# Fitting a minibinder to a Paenibacillus cell division protein

The surface covered by the binder on this Paenibacillus cell division protein was a row of strands rich in isoleucine, valine and methionine, bordered by polar residues and loops. The 92-residue minibinder began with a strand paired to one of the target's and its third helix lying across the neighbouring side chains.

Target sequence: MLGRNKKLRQIDTLIGQGTTIEGQIKCQSSLRIDGKFQGEIEATGNVVIGEHGIAESNIHAREVIIAGKVLGDVTTKGHLMIMSSGQLHGNYTGPSIIIHEGAVFNGESRIEKIEPLSMMQESESSTSHKNNKQAG

Starting binder: QRELMIVTFDEDEWAYLRELMVRALERNGIDPSWLDEENLTPEERRQLRLMALAYFEVKAEFMLEGNPDPDDYDEEEFERRFDALADEYLAQ

Predicted complex (target, then binder):
């Protein structure tokens, strides 16, 4: 971090293509990964894994978008979105998951029901139907 | 394969999304009163899922375009994209 301004563009793009970083990230803001990261990620804001990003990492964040590849477990306070180009190999814990057509999710989800509006759509995966009339 | 959504909204996000959905349904000639009901018909559930899908696709576009914090979104542009996509989905 350069220390001049909290809104420096480098804060929002941690790892560009062709760069590999290993370690632990703890940040008070949102984070974008377009290169390769190995380790642990804890963000109070959102984490975005770009289409070329690879995170071999457990991720804790408010919301997570995966357009690239994640190898590890993801925990969110809000939504996890796996885009059509995205892959998650690991488990998810949190209240909300959206898996777009074409996305890959290899793992288990533990959905933490927080409140009343829940929507569930049947899939070809092993995700089983629960009682549809339970809201949260 | 189709998308899978298991979604929970907090009260503030639901209130915002509900306002967007009401406008989308009205634009498409659909009575929005069912949004507050617990027992939805299959068609109402389909419409709800399509509008929620539109919402998440636009939200993802903004976050992927370098706006990862929703407090920094251009709200007018967000709503314009949502309206366009929701109208497209509801027409199917």
């Amino acid at each position: 971090m350069l220390g001049r301004n909290k809104k420096l563009r480098q804060i929002d793009t941690l790892i560009g293509q062709g760069t590999t970083i290993e370690g632990q990230i703890k940040c008070q803001s949102s984070l974008r990964i377009d290169g390769k990261f190995q380790g642990e990620i804890e963000a109070t804001g959102n984490v975005v894994i770009g289409e070329h990003g690879i995170a071999e990492s457990n991720i804790h964040a408010r919301e997570v978008i995966i357009a690239g590849k994640v190898l590890g477990d993801v925990t969110t306070k809000g939504h996890l979105m796996i885009m059509s180009s995205g892959q998650l190999h690991g488990n998810y814990t949190g209240p909300s998951i959206i898996i777009h057509e074409g996305a890959v999710f290899n793992g288990e989800s533990r959905i933490e029901k927080i409140e009343p509006l829940s929507m569930m759509q049947e899939s070809e995966s092993s995700t089983s139907h629960k009682n549809n009339k339970q809201a949260g | 394969q189709r998308e899978l959504m298991i979604v929970t909204f907090d009260e503030d996000e639901w209130a915002y999304l509900r306002e967007l959905m009401v406008r989308a349904l009205e634009r498409n000639g659909i009575d929005p009163s069912w949004l507050d009901e617990e027992n939805l018909t299959p068609e109402e559930r389909r419409q709800l899922r399509l509008m929620a899908l539109a919402y998440f696709e636009v939200k993802a576009e903004f976050m992927l375009e370098g706006n990862p914090d929703p407090d920094d979104y251009d709200e007018e542009e967000f709503e314009r994209r949502f309206d366009a996509l929701a109208d497209e989905y509801l027409a199917q």

All structures and binding effects described here were computed, and none was measured. Each round mutated the template, the best design up to that point, and was judged against it. Mutations were carried forward only when they produced a new template.

## Round 1

A60->F enlarged a third-helix residue that rested against target M83. The variant was predicted to bind much more weakly. The ring reached target I65, M81, M83, I98 and H100, but binder F56 lost target M81 and binder M63 lost target V48. The extra bulk probably crowded neighbours that already fitted well.

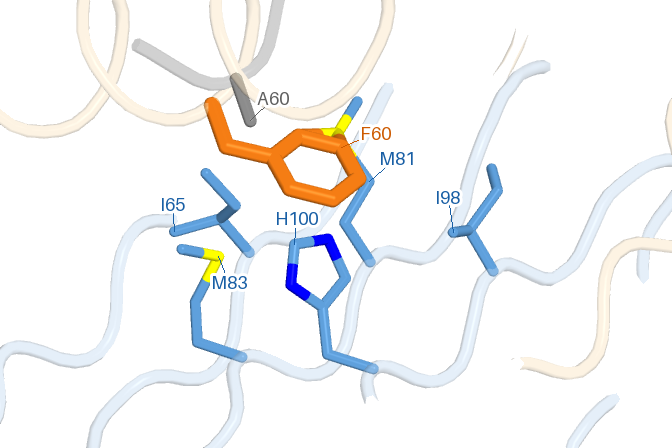
A60->F beside target I65, M81, M83, I98 and H100, with the old side chain gray, the new one orange and target residues blue. Throughout, dashed lines are the polar contacts of just the one model drawn; a bond that most other predictions lack is treated as absent in the text.

## Round 2

In F9->L + E13->Q + L48->I + E57->G, binder F9 had packed against target H79 and L117, while E13 hydrogen-bonded to H79 near the like-charged target E63. Binder L48 had contacted target M119, and E57 grazed target H100. By the score, the combination was far inferior. No reliable bound arrangement emerged, so the contacts offered no explanation, although glycine generally destabilizes helices.

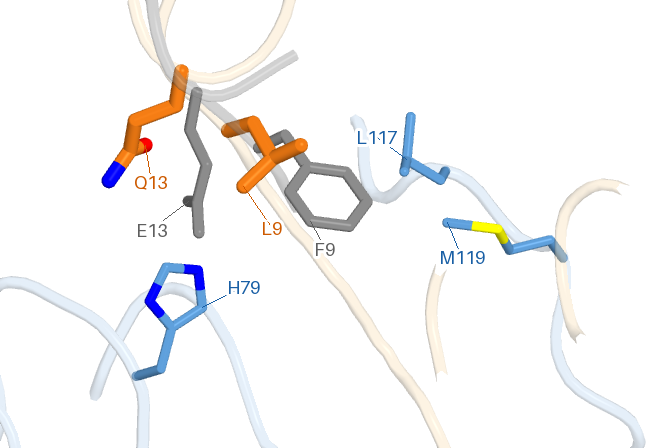
F9->L + E13->Q with target H79, L117 and M119.

## Round 3

M5->Q altered a strand residue that lay on target I98 and shared a backbone hydrogen bond with target M120. Predicted binding weakened. Glutamine hydrogen-bonded to the backbone of target I99, but the binder moved and its L4 lost the backbone pairing with that residue. Trading hydrophobic packing for a polar contact seemed to disturb the strand.

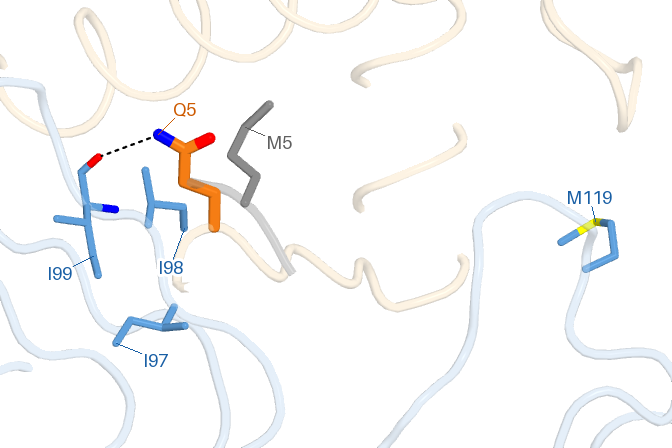
M5->Q with target I97, I98, I99 and M119.

## Round 4

E3->M + A60->F + L64->H changed residues that packed on target H100, M83 and I65, respectively; L64 also made a backbone hydrogen bond to target R32. The design was far inferior by the score. In a shifted pose, M3 added target I98, F60 packed only on target M81, and H64 merely brushed target R32. As in round 1, binder M63 lost target V48, again suggesting crowding by phenylalanine, though the histidine may also have contributed.

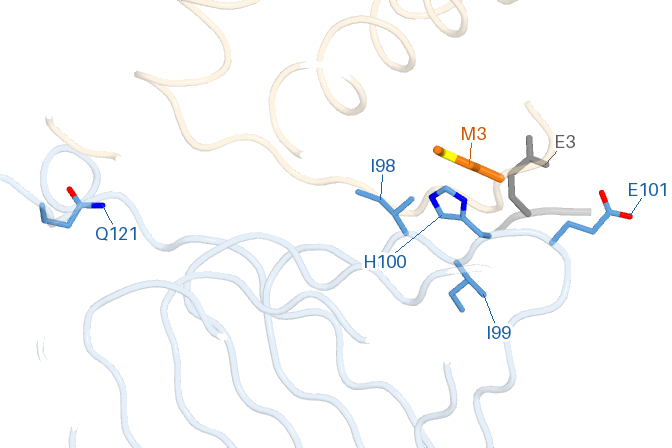
E3->M with target I98, I99, H100, E101 and Q121.

## Round 5

F56->H replaced a helix residue spanning target H79, M81 and I98. The result was predicted to bind more weakly. The binder shifted, and histidine kept H79 and I98 but not M81. A smaller, more polar ring was probably a poorer cover for this largely hydrophobic patch.

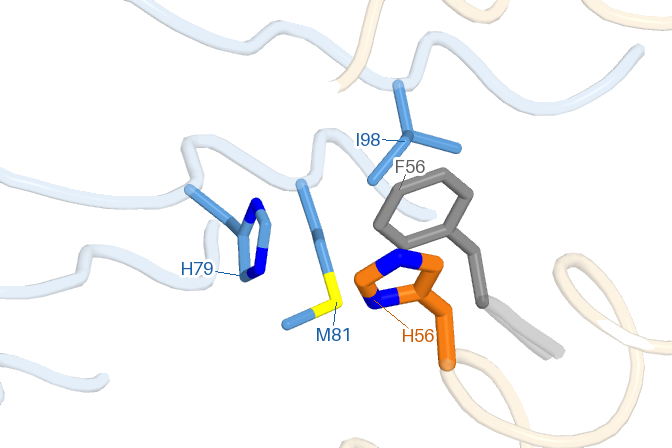
F56->H with target H79, M81 and I98.

## Round 6

Q1->S + E3->A + L4->Y + R49->F mainly affected the binder's N-terminus. Q1 had grazed target E101 and G102, E3 packed on target H100, and L4 paired with target I99 and contacted Q121. Binder R49 lightly touched target M119 through Q121.

This design was superior by the score and became the template. Y4 kept the pairing and reached target Q134 and A135, while binder R2 gained a backbone hydrogen bond with target E101. The other three new residues made only glancing contacts. Firmer strand pairing may have helped, but no mutation could be credited alone.

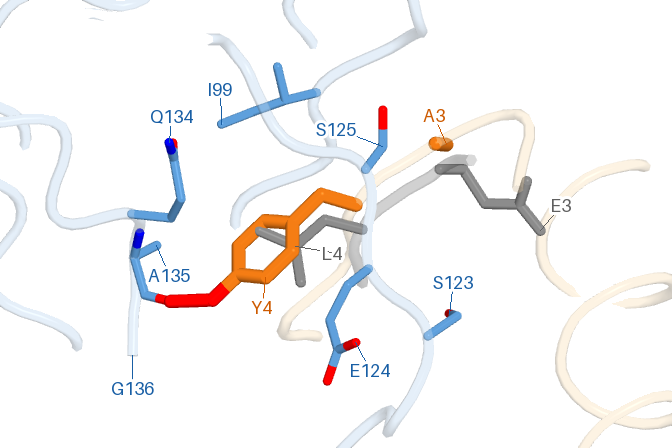
L4->Y + E3->A with target I99, S123, E124, Q134 and A135.

## Round 7

P68->L changed a loop residue after the third helix that packed on target S30 and made a backbone hydrogen bond to target N46. Predicted binding tightened, and this variant became the template. Leucine retained both contacts and added target D12, R32 and V48. Its longer, branched side chain apparently covered surface beyond proline's reach.

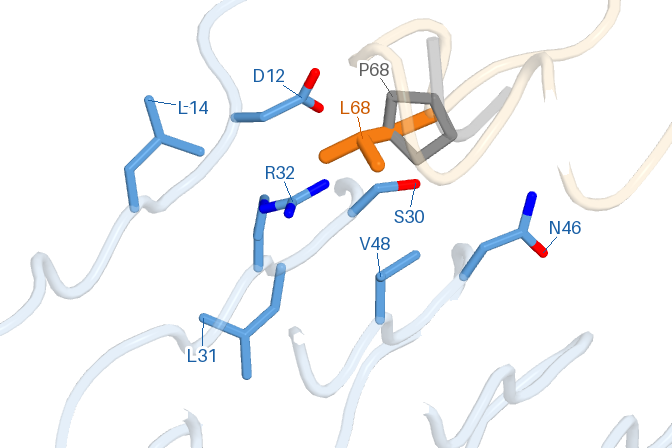
P68->L with target D12, S30, R32, N46 and V48.

## Round 8

Of the residues in A52->K + E57->K + Y73->F, only E57 had even a light lasting contact, with target H100. The trio was predicted to bind more tightly and was adopted as the template. F73 packed on target L2, and the pose shifted. Binder S1 hydrogen-bonded to the backbone of target G102 and A103, replacing binder R2's bond to target E101, and binder A60 gained target I65. Neither lysine made a firm contact, so any benefit from them was presumably indirect.

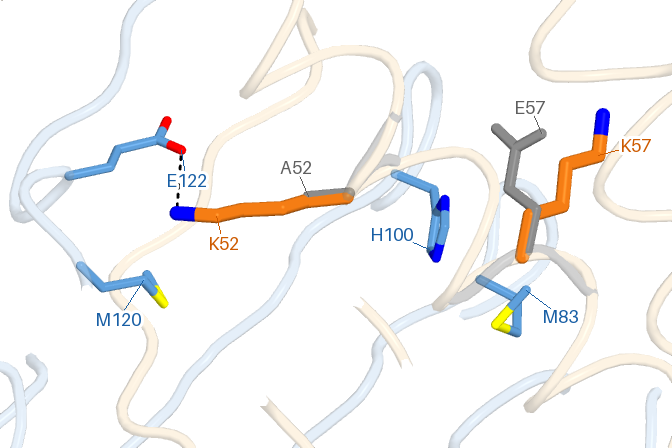
A52->K + E57->K with target M83, H100, M120 and E122, the old binder laid onto the new pose.

## Round 9

A3->R + Y4->L + W14->Y + F49->R returned positions 4 and 49 to their starting residues. In the template, A3 packed on target H100, Y4 paired with and packed on target I99, and the other two had no persistent contact. The score placed the variant far below the template. The binder moved, R3 lost H100, L4 kept only the backbone pairing, and S1 lost both hydrogen bonds. A loosened N-terminus was a likely cause.

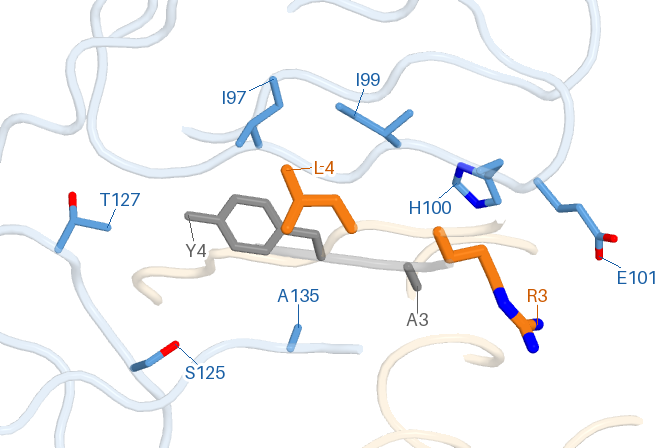
Y4->L + A3->R with target I97, I99, H100 and E101.

## Round 10

D71->E lengthened a loop residue that skimmed target M1, L2 and G3. Predicted binding was essentially unchanged, and the template stayed. Glutamate made no lasting contact and binder Y16 lost target L2, suggesting that these peripheral contacts mattered little.

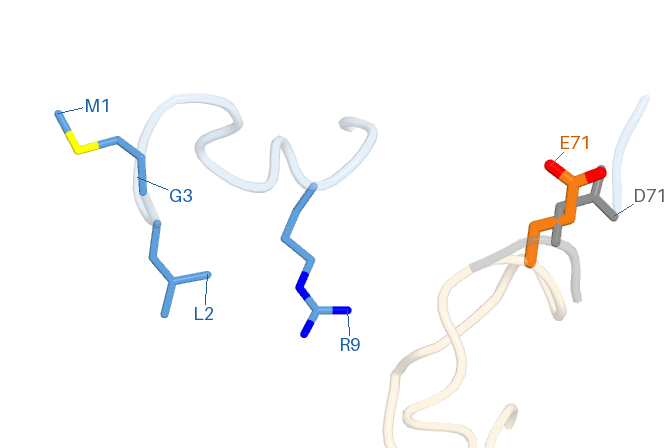
D71->E with target M1, L2, G3 and R9.

## Round 11

A3->K + M5->S + L64->Y altered two parts of the interface. A3 and M5 had packed on target H100 and I98, while L64 covered target V48, I65 and A67 and made its backbone bond to R32. Much weaker binding was predicted, with no dependable pose to inspect. Lost packing at position 5 and excess bulk at 64 were both plausible causes.

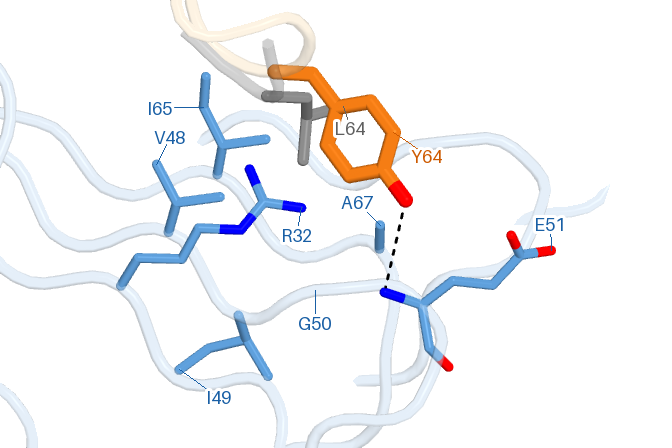
L64->Y with target R32, V48, I65 and A67.

## Round 12

In I6->V + F49->D + F78->Y, strand residue I6 had paired with target I97 and packed on I111. Binder F49 had no regular partner, and F78 lay against target L2. The variant was inferior by the score. Valine preserved both strand contacts, but the pose changed and binder positions 16, 73 and 78 all left target L2. Losing that much of the hydrophobic cluster may have been the cost.

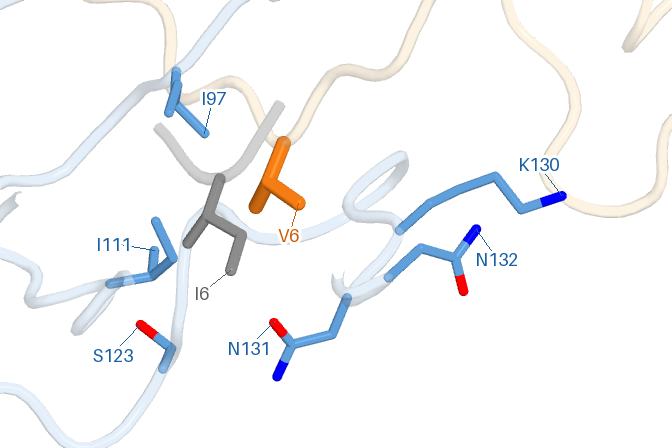
I6->V with target I97 and I111.

## Round 13

R2->Q + E38->Q + M63->S + D72->Q involved two well-engaged residues: M63 packed on target N46, V48 and I65, and D72 formed a salt bridge with target R9. Binder R2 grazed target I99 and E101, and E38 had no stable contact. The design was predicted to bind more weakly. Serine reached only I65, the salt bridge vanished, and in the shifted pose binder L68 lost its bond to target N46. Either the shorter side chain or the missing charge could have been responsible.

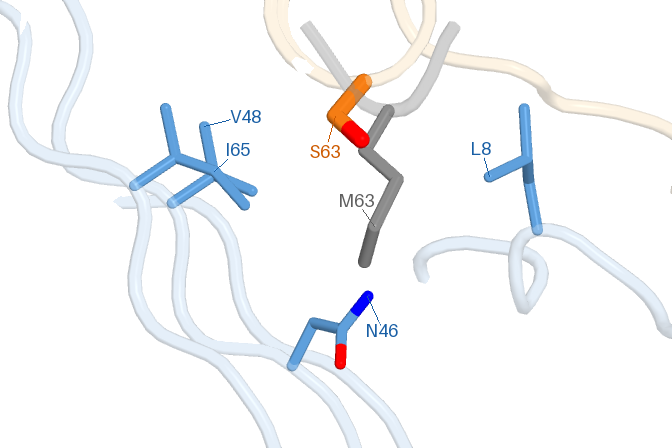
M63->S with target N46, V48 and I65.

## Round 14

T8->N changed a loop residue with a backbone hydrogen bond to target S96. The score was about level, so the template was retained. Asparagine kept that bond and added packing and a hydrogen bond with target P95, while the binder shifted and its Y16 and F73 left target L2. Gains and losses may have cancelled.

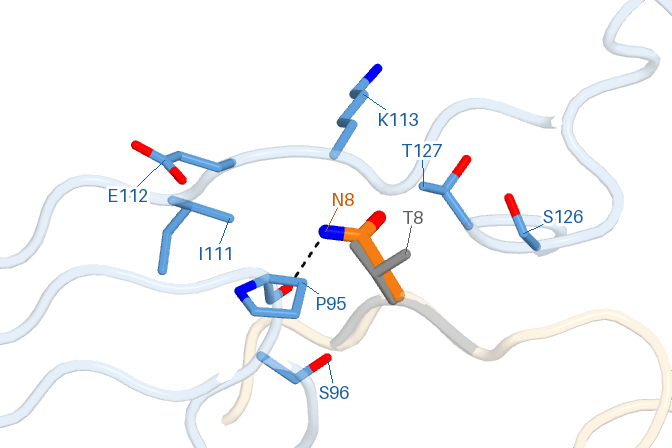
T8->N with target P95, S96, I111 and K113, the old binder laid onto the new pose.

## Round 15

F9->W enlarged a loop residue that now only brushed target H79. Predicted affinity was much the same, and the mutation was not kept. The pose shifted and tryptophan found no consistent partner, so the larger ring apparently had little to offer here.

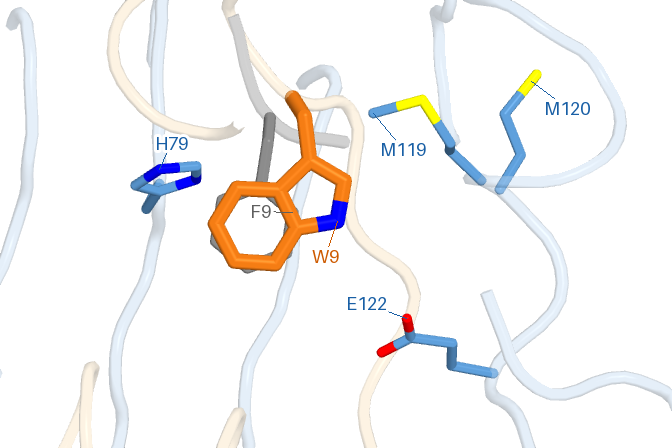
F9->W with target H79, M119, M120 and E122.

## Round 16

In R2->Y + Y16->N + F56->T + D69->W, binder R2 had skimmed target I99 and E101, Y16 packed on target L2, and F56 spanned target H79, M81 and I98. Binder D69 had no lasting contact. The design was far inferior by the score. In a shifted pose, Y2 and W69 made backbone hydrogen bonds to target E101 and N46. However, T56 retained only I98, N16 left L2, and binder S1 and A3 lost their hold. The new bonds seemingly could not offset these losses.

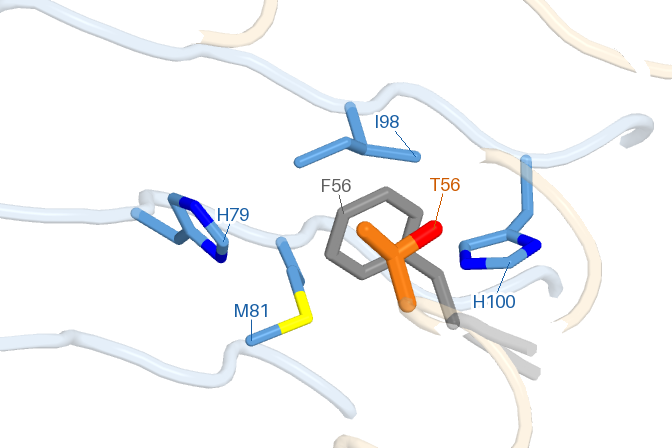
F56->T with target H79, M81, I98 and H100.

## What the predictions favored

The best design came from round 8 and was predicted, with a confidently modelled interface, to bind far more tightly than the start. It carried Q1->S + E3->A + L4->Y + R49->F + A52->K + E57->K + P68->L + Y73->F.

Final binder: SRAYMIVTFDEDEWAYLRELMVRALERNGIDPSWLDEENLTPEERRQLFLMKLAYFKVKAEFMLEGNLDPDDFDEEEFERRFDALADEYLAQ

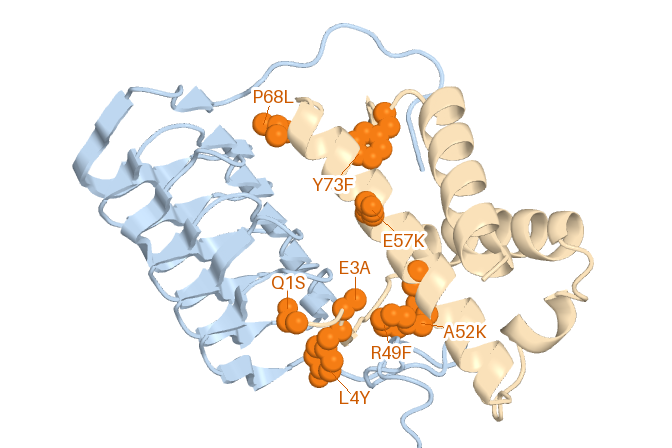
The final complex, with the target pale blue, the binder pale orange and side chains that differ from the start as orange spheres.

The predictions favored a binder strand paired to target I97 and I99 through positions 6 and 4, with hydrophobic M5 over target I98. Serine at 1, alanine at 3 and tyrosine at 4 suited this edge, though they were never tested separately.

On the third helix, they favored phenylalanine at 56 over target H79, M81 and I98, a small residue at 60, and aliphatic M63 and L64 over target V48 and I65. Leucine at 68, extending that cover, was the only improvement traced to a single mutation. Aromatic residues near target L2 and an acid facing target R9 had less certain support, while binder positions 8, 9 and 71 tolerated similar side chains.

The changes to avoid, by these predictions, were bulk at position 60, polar replacements at 5 and 56, and probably polar or aromatic ones at 63 and 64. Extra contacts were no guarantee of tighter predicted binding when they came at the expense of central packing or strand pairing.